# Swapping residues in a minibinder against a DUF3806 protein

## The target and the starting design

The target is a DUF3806 domain-containing protein from Planctomycetia, and the binder is an 86-residue minibinder. The structures and binding effects described here are plausible, but all of them are computed and none has been measured.

Target sequence: MTMAITDGPISDEALQKIRDCARGALDDLGPEVAAEGPAGIVAAIDDIMDQVQQDPGRVAEEEGADPMVYFGALWGEQLVAALGWEWANVDLGLGDPVIGVVSPDRSLAIYPFHFLVNRLNDPGLDVTVALAFNMLVDKAIPPMPPGGYADVMVGVRRIVPRR

Starting binder sequence: MEEILEKFLEALKKELSEEILKELGVTYEEIKELIKNIIDKFNLHEPAKLAADYFKTKNMIKLTIVIYNEDTGEIIKSLTFTAERQ

Structure prediction before any mutation:
């Protein structure tokens, strides 16, 4: 028996943590990147996560923080800012809800933290943060049924081999 | 671009069966020819790269293939295939 996917609001505490992490990450990227807007910010996240993927030990020591939490929060904030999506607790059926960013009609979802963890754990795949964002902005994803929560990240992750 | 196309097609074969492609109304050879024609028509070269986004639910299958600039993330061209499942 397949359970329907639903969502509810994230807590104010979780949202504040997301915003604090996103601000910290944006400060690290600097004012020139911040001034480029969502597309430029996402491109910078993509570059940094690619570096972390290729040399995780060095970056972790230098940063002292968990890059997927910082940059996952910042990336999700760009989906909100550029597309009008919102943060939500998404109940995928079994287990605890997952924090994701969902489209207004709930046809699409991205889970920024899971996305980055999976990429950091699979150096054989390109990070694709910028590509996933551009596919949404450029409407390269065909119309999906409202309330379907189609996971953009799964397909893109699987079929982009690293050079 | 030929090496990149072959690597992409090998990755696509690992993710999608011929049965799924048949449901979408397309073969690997047709996908290869479509992409090759776009590459030739627009004289695409590095840093152009290929990716696919694949959606499968109980009621539908959708496949989007994109040709994009690896350096900028800009989408150059996209192809979409859709099938409803019974």
């Amino acid at each position: 028996m397949t359970m329907a996917i639903t969502d509810g609001p994230i807590s104010d505490e979780a949202l504040q943590k997301i915003r604090d992490c996103a601000r910290g990450a944006l400060d690290d990227l600097g004012p020139e990147v911040a001034a480029e807007g969502p597309a430029g910010i996402v491109a910078a996240i993509d570059d940094i996560m690619d570096q972390v993927q290729q040399d995780p030990g060095r970056v972790a020591e230098e940063e002292g923080a968990d890059p997927m939490v910082y940059f996952g929060a910042l990336w999700g904030e760009q989906l909100v800012a550029a597309l009008g999506w919102e943060w939500a607790n998404v109940d995928l059926g079994l287990g605890d809800p997952v924090i994701g960013v969902v489209s207004p009609d709930r046809s699409l979802a991205i889970y920024p933290f899971h996305f980055l963890v999976n990429r950091l754990n699979d150096p054989g795949l390109d990070v694709t943060v910028a590509l996933a964002f551009n596919m949404l902005v450029d409407k390269a994803i065909p119309p999906m049924p409202p309330g379907g929560y189609a996971d953009v990240m799964v397909g893109v992750r699987r079929i982009v081999p690293r050079r | 671009m030929e090496e990149i196309l072959e690597k992409f097609l090998e990755a696509l074969k690992k993710e999608l069966s011929e049965e799924i492609l048949k449901e979408l109304g397309v073969t690997y050879e047709e996908i290869k020819e479509l992409i090759k024609n776009i590459i030739d028509k627009f004289n695409l070269h590095e840093p152009a790269k290929l990716a696919a986004d694949y959606f499968k639910t109980k009621n539908m299958i959708k496949l989007t293939i994109v040709i994009y600039n690896e350096d900028t993330g800009e989408i150059i061209k996209s192809l979409t295939f859709t099938a409803e499942r019974q």

In the starting model, the binder presents one helix and a three-stranded sheet. Phe8 and Leu12 on helix 1 rest against the target's Ile159, while Glu15 forms a salt bridge with the target's Arg158. Strand 1 runs beside the target segment from Val152 to Val160, with the binder's Phe55 set among Ile141, Met144, Ala150 and Val152. On strand 2, Met60 and Lys62 cover the target's proline-rich loop around Pro142 to Pro145. The binder's Ile75, in a loop, meets the target's Asn134 and Met135. The surface to be covered is therefore largely nonpolar, with arginines at its edge.

## D53P and E70V

The first candidate carries D53P and E70V, and it ranks lower than the parent sequence, which stays in place. In the parent, Asp53 on strand 1 lies against the target's Val156, and Glu70, in a loop, pairs with Arg163 while sitting near the like-charged Asp126. The candidate's model is too uncertain to show new contacts. Proline is a poor fit for a strand, which may contribute, but the two swaps are not separated.

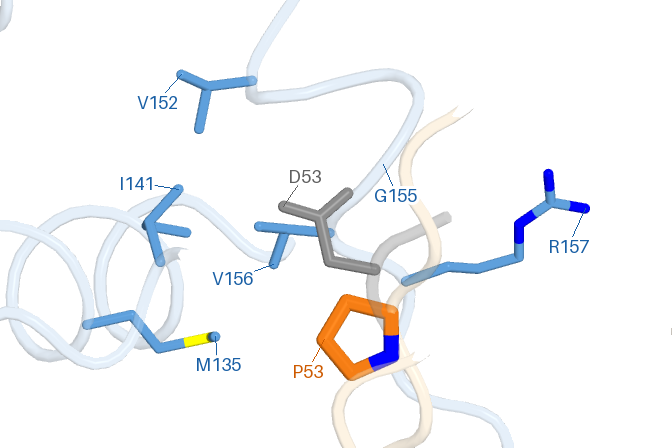
Close-up of D53P near the target's Met135, Val152 and Val156, with the old side chain gray, the new one orange and target residues blue. Throughout, dashed lines are the polar contacts of just the one model drawn; the text goes by what most predictions agree on, which may be fewer bonds.

## A51I, D53T and E70H

With A51I, D53T and E70H together, predicted affinity falls, and the parent sequence is kept. Ala51 on strand 1 touches the target's Val160, Asp53 touches Val156, and Glu70 holds its salt bridge with Arg163. No reliable placement emerges for the new side chains. The larger isoleucine may crowd a site that suits alanine, though any of the three swaps could be responsible.

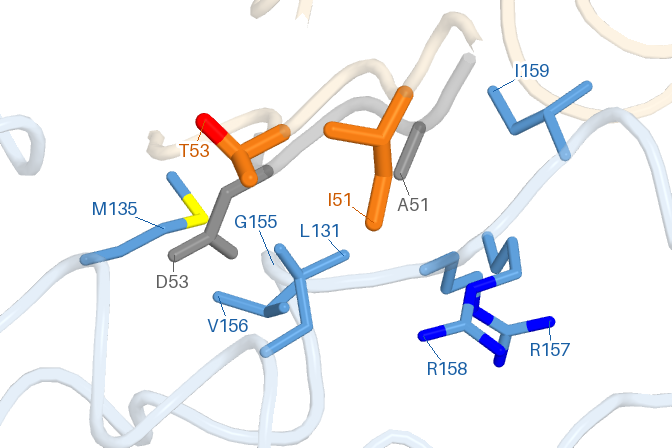
Close-up of D53T and A51I near the target's Val156, Arg158 and Ile159.

## A11G and A51L

This candidate combines A11G on helix 1 with A51L on strand 1, and it is predicted to impair binding. The parent sequence remains. Ala11 makes only slight contact with the target's Ile159, whereas Ala51 packs against Val160. The interface is again not confidently modelled after the change. Glycine tends to loosen helices and leucine adds bulk, so either swap might matter; the contacts cannot say which.

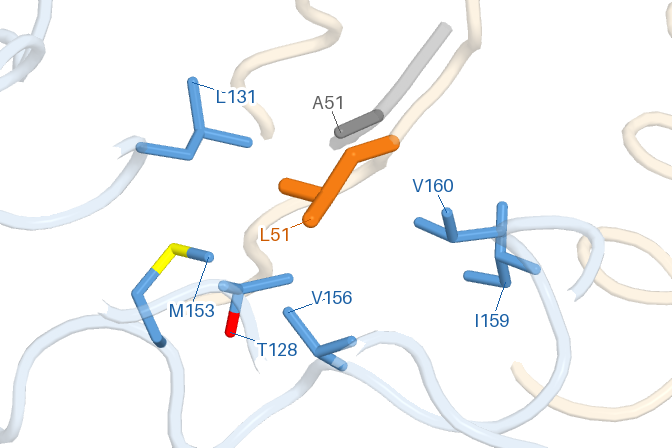
Close-up of A51L near the target's Leu131, Ile159 and Val160.

## F55V, M60Y and I75G

F55V, M60Y and I75G are tried together and computed to be unfavorable, so the parent sequence does not change. Phe55 fills a nonpolar site formed by the target's Ile141, Met144, Ala150 and Val152; Met60 covers Met144 and Pro145; Ile75 rests on Asn134 and Met135. The candidate has no dependable pose. Valine and glycine both remove nonpolar surface, a likely but unproven cause.

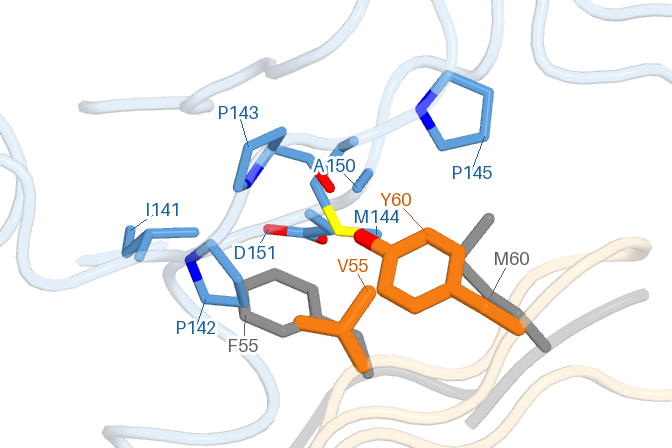
Close-up of F55V and M60Y, laid onto the earlier design's pose, near the target's Ile141, Met144 and Pro145.

## T57V and T80S

The pair T57V and T80S ranks higher than the parent sequence and is carried forward. Thr57 on strand 1 has no lasting contact with the target, but Val57 packs against Pro145, Gly148 and Ala150. Ser80 on strand 3 keeps the contact with Pro142 that Thr80 had. Nearby, the binder's Lys58 now touches Pro145, and its side chain hydrogen-bonds to the backbone of Pro146. The added nonpolar contact at position 57 plausibly helps, though the swaps are not tested apart.

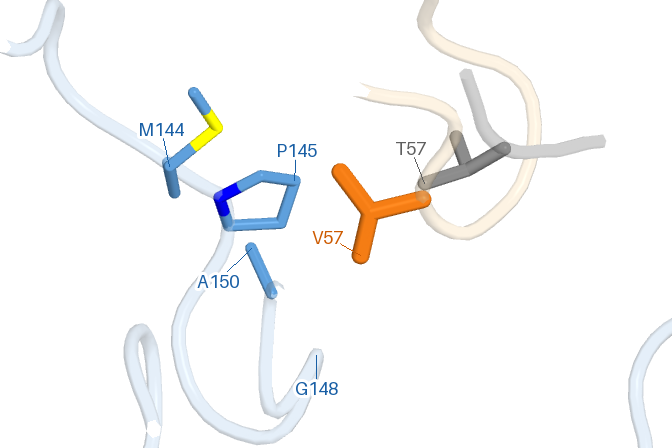
Close-up of T57V near the target's Met144, Pro145, Gly148 and Ala150.

## V57T and I75V

Here V57T restores the original threonine while I75V trims a loop side chain, and together they are predicted to be deleterious. The parent sequence keeps Val57 and Ile75. Thr57 has only a faint contact with the target's Met144, in place of valine's three neighbors. Val75 still meets Asn134 and Met135 but loses Asp138. Both contacts of Lys58 vanish too, as does the hydrogen bond from Thr64's side chain to the backbone of Ala140. Lost nonpolar contact fits the result, with the share of each swap unknown.

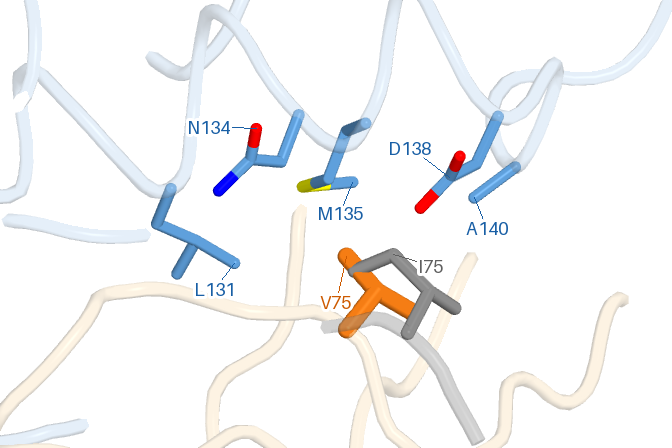
Close-up of I75V near the target's Asn134, Met135 and Asp138.

## Y54L and K62V

Y54L and K62V are together predicted to improve binding, and both enter the parent sequence. Tyr54 on strand 1 has no stable target contact at this stage, while Leu54 packs against Val156. On strand 2, Val62 retains Lys62's packing on Pro142 and Met144 but gives up its side-chain hydrogen bond to the backbone of Pro143. Thr64 also loses contacts with Ala140 and Pro142. Nonpolar side chains seem to suit this surface well enough to offset those losses.

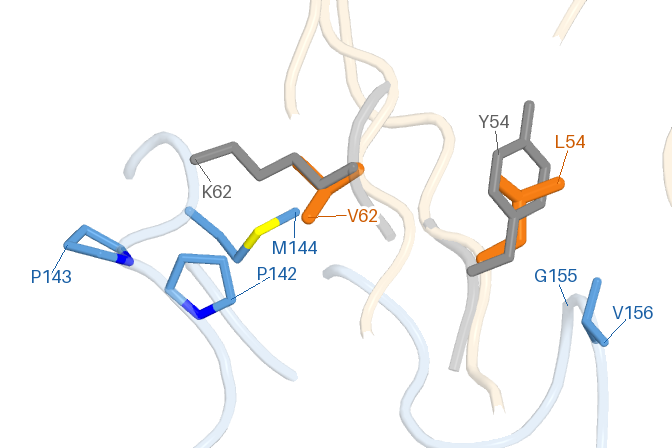
Close-up of K62V and Y54L near the target's Pro142, Met144 and Val156.

## D71N

D71N is tested alone and is predicted to be neutral, so the parent sequence stands. Neither Asp71 nor Asn71, in the loop after strand 2, makes a lasting contact with the target. Removing a negative charge here has little computed effect, as might be expected of a residue outside the contact surface.

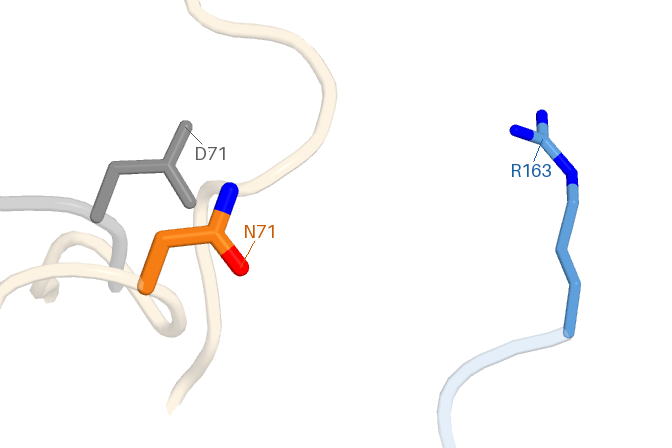
Close-up of D71N near the target's Arg163.

## D53Y, L54S and I75K

The set D53Y, L54S and I75K ranks far lower than the parent sequence, which is retained. Asp53 now packs on the target's Met153 and its side chain hydrogen-bonds to that residue's backbone. Leu54 lies against Val156, and Ile75 against Asn134, Met135 and Asp138. None of the replacements can be placed with confidence. Serine and lysine put polar groups where nonpolar ones had packed, a plausible source of trouble, but the large loss cannot be divided among the swaps.

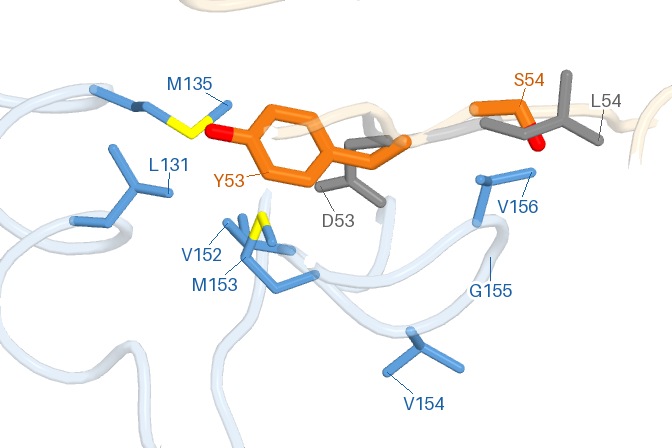
Close-up of D53Y and L54S, laid onto the earlier design's pose, near the target's Met135, Met153 and Val156.

## K7L, L54F and E74V

Predicted affinity hardly moves when K7L, L54F and E74V are combined, and the parent sequence is unchanged. Position 7 on helix 1 is clear of the target before and after. Phe54 loses Leu54's contact with Val156, while position 74 only grazes Asn134 with either residue. The contacts do not explain why the loss at position 54 costs so little.

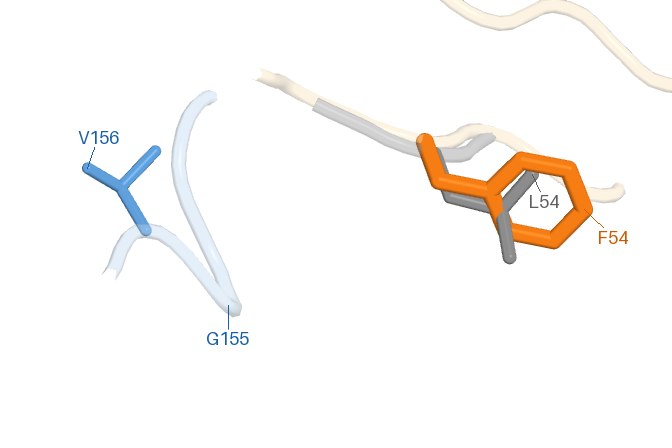
Close-up of L54F near the target's Gly155 and Val156.

## D53A, F55L and Y68W

D53A, F55L and Y68W are computed to be favorable as a group, and all three are carried forward. The binder shifts on the target. Ala53 exchanges Asp53's contacts with Met153 for packing on Ile141. Leu55 keeps Ile141, Met144 and Val152 but not Ala150, and Trp68 stays on Leu131, where Tyr68 was. Elsewhere, backbone hydrogen bonds now join the binder's Leu50 to Ile159 and its Ala52 to Arg157. Better strand pairing may underlie the gain, which no single swap can claim.

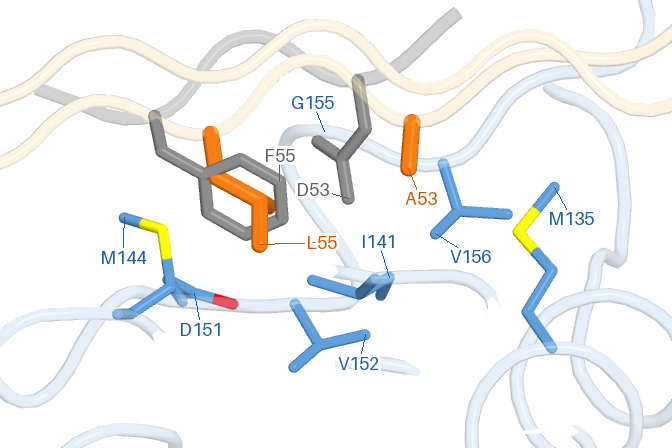
Close-up of F55L and D53A near the target's Met135, Ile141, Met144 and Val152.

## A52S, V57I and E70K

Adding A52S, V57I and E70K is predicted to impair binding severely, and the parent sequence is kept. Ala52 loses its backbone hydrogen bond with the target's Arg157 and its packing on Ile159; Ser52 only brushes its neighbors. Ile57 holds Pro145 and Ala150 but drops Met144 and Gly148. Lys70 makes no stable contact, and Leu50's backbone bond to Ile159 is also lost. The weakened strand pairing fits the outcome, although its cause among the three is unclear.

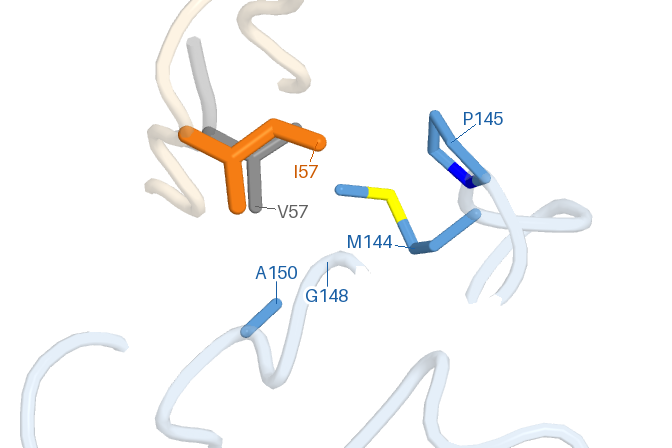
Close-up of V57I near the target's Met144, Pro145, Gly148 and Ala150.

## L50F and A53H

The candidate with L50F and A53H ranks far lower, leaving the parent sequence as it was. Leu50 packs on Ile159 and shares backbone hydrogen bonds with Ile159 and Val160; Phe50 barely meets either. His53 keeps Ile141, gains Met135, and hydrogen-bonds through its side chain to the backbone of Val152. These gains evidently do not compensate. A bulkier, polar histidine may disturb the strand, but the pair leaves this open.

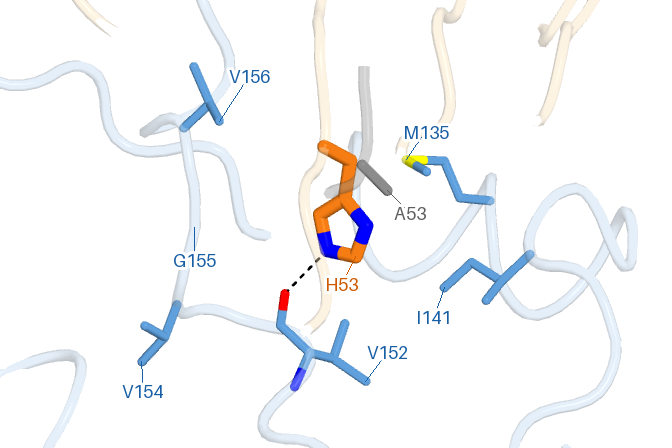
Close-up of A53H near the target's Met135, Ile141 and Val152.

## L50V and E70K

L50V with E70K is computed to be unfavorable, and neither swap is kept. Val50 loses the backbone hydrogen bonds and most of the packing that Leu50 has with Ile159 and Val160. Lys70 packs on Asp126 but lies close to the like-charged Arg162. Ala52's backbone bond with Arg157 disappears as well. The smaller side chain at position 50 may hold the strand less firmly, yet Lys70 could also contribute.

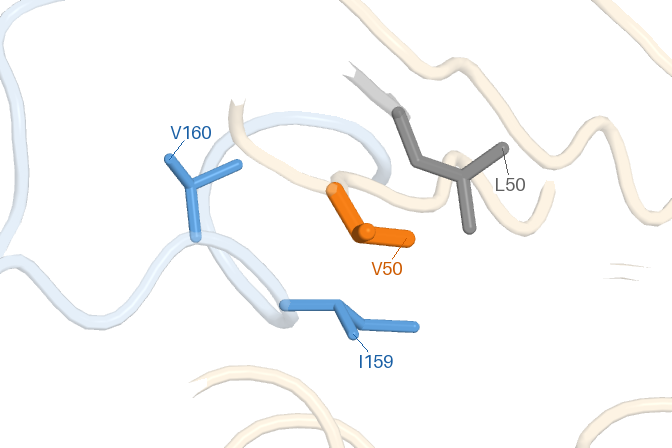
Close-up of L50V near the target's Ile159 and Val160.

## L50I

L50I, made alone, lowers predicted affinity, so Leu50 stays in the parent sequence. Ile50 has no lasting contact with the target, losing both the packing on Ile159 and the backbone hydrogen bonds. Ala53 moves from Ile141 to Val156. Isoleucine is as nonpolar as leucine and similar in size, so side-chain shape is the likelier issue.

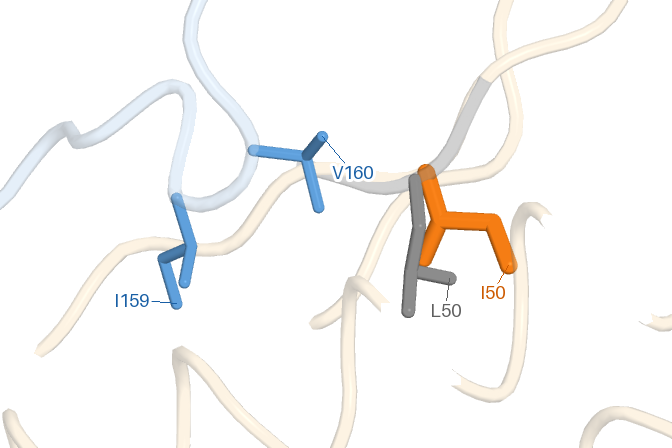
Close-up of L50I near the target's Ile159 and Val160.

## L50F and A52L

L50F combined with A52L is predicted to be neutral, and the parent sequence is retained. Phe50 keeps its packing on Ile159 and a backbone hydrogen bond there, losing only the one to Val160. Leu52 preserves the backbone bond with Arg157 and adds packing on that residue. With the strand contacts mostly intact, little change is reasonable.

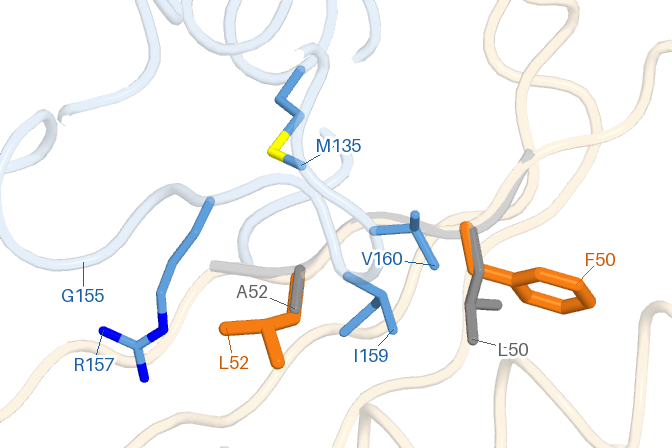
Close-up of A52L and L50F near the target's Arg157, Ile159 and Val160.

## E15K

E15K, a single swap on helix 1, is predicted to be beneficial and joins the parent sequence. Glu15 packs on the target's Ile159, its early salt bridge with Arg158 no longer present. Lys15 keeps that packing and adds a side-chain hydrogen bond to the backbone of Arg158. Lys49 and Ala53 gain contacts too. A long side chain with a polar end appears to suit this edge.

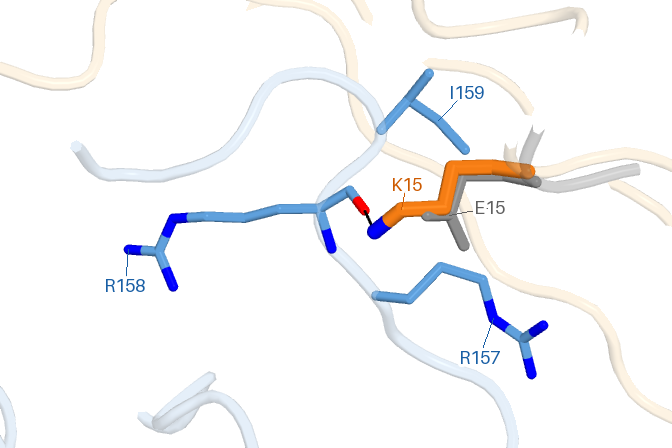
Close-up of E15K near the target's Arg157, Arg158 and Ile159.

## L55H and G73D

L55H and G73D together rank far lower than the parent sequence, which is not altered. His55 gives up Leu55's packing on Ile141 and Val152, keeping Met144, though its side chain hydrogen-bonds to the backbone of Asp151, Val152 and Val154. Asp73 keeps the backbone bond to Asn134 and adds a salt bridge with Arg158, while Lys15 loses its new hydrogen bond. Placing a polar ring in a nonpolar site is a probable cost, but G73D may share it.

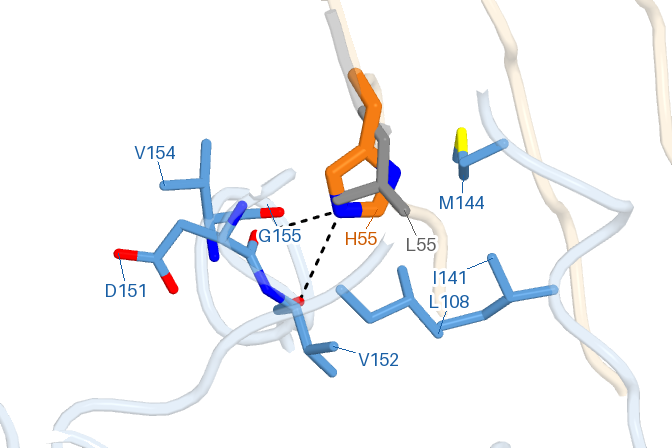
Close-up of L55H near the target's Ile141, Met144, Asp151 and Val152.

## The best design

The best design is the parent sequence with E15K included, and it is predicted to bind far better than the starting design. Its modelled interface is confidently placed.

Final binder sequence: MEEILEKFLEALKKKLSEEILKELGVTYEEIKELIKNIIDKFNLHEPAKLAAALLKVKNMIVLTIVIWNEDTGEIIKSLSFTAERQ

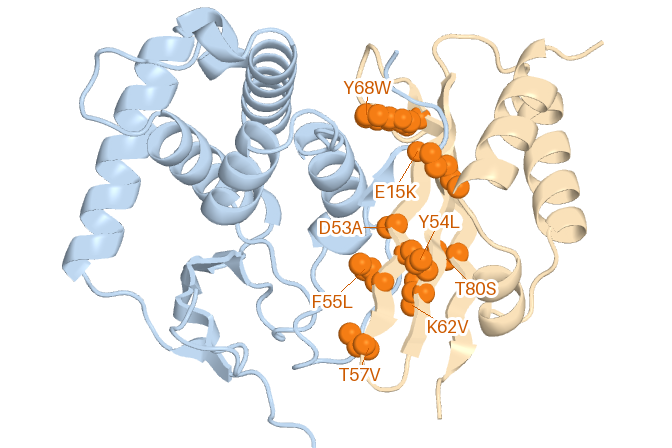
The whole final complex, with the target pale blue, the binder pale orange, and side chains that differ from the start shown as orange spheres.

## What this target wants from a binder

The predictions favor a nonpolar strand 1 that pairs closely with the target's segment from Gly155 to Val160. Leucine is the best-supported choice at position 50: isoleucine alone is unfavorable, valine fails alongside E70K, and phenylalanine is tolerated only in one of two combinations. Small alanines suit positions 51 and 53, where every other residue tried belongs to a losing group. Position 52 accepts alanine or, beside L50F, leucine.

Around the target's Ile141, Met144 and Val152, position 55 favors a large nonpolar side chain, either phenylalanine or leucine. Valine suits position 57 against Pro145 and Ala150, and position 62 against Pro142 and Met144. Isoleucine at position 75 is worth keeping, since glycine, valine and lysine there all appear in losing groups. At the arginine-lined edge, Lys15 is favored by a clean single swap, and Glu70 looks worth retaining, though its replacements are never tested alone.

The predictions advise against polar side chains in the nonpolar sites and against changes that disturb strand pairing. New hydrogen bonds do not reliably repay such losses, as the histidine candidates suggest. Where swaps came together, these remain leanings, not settled rules.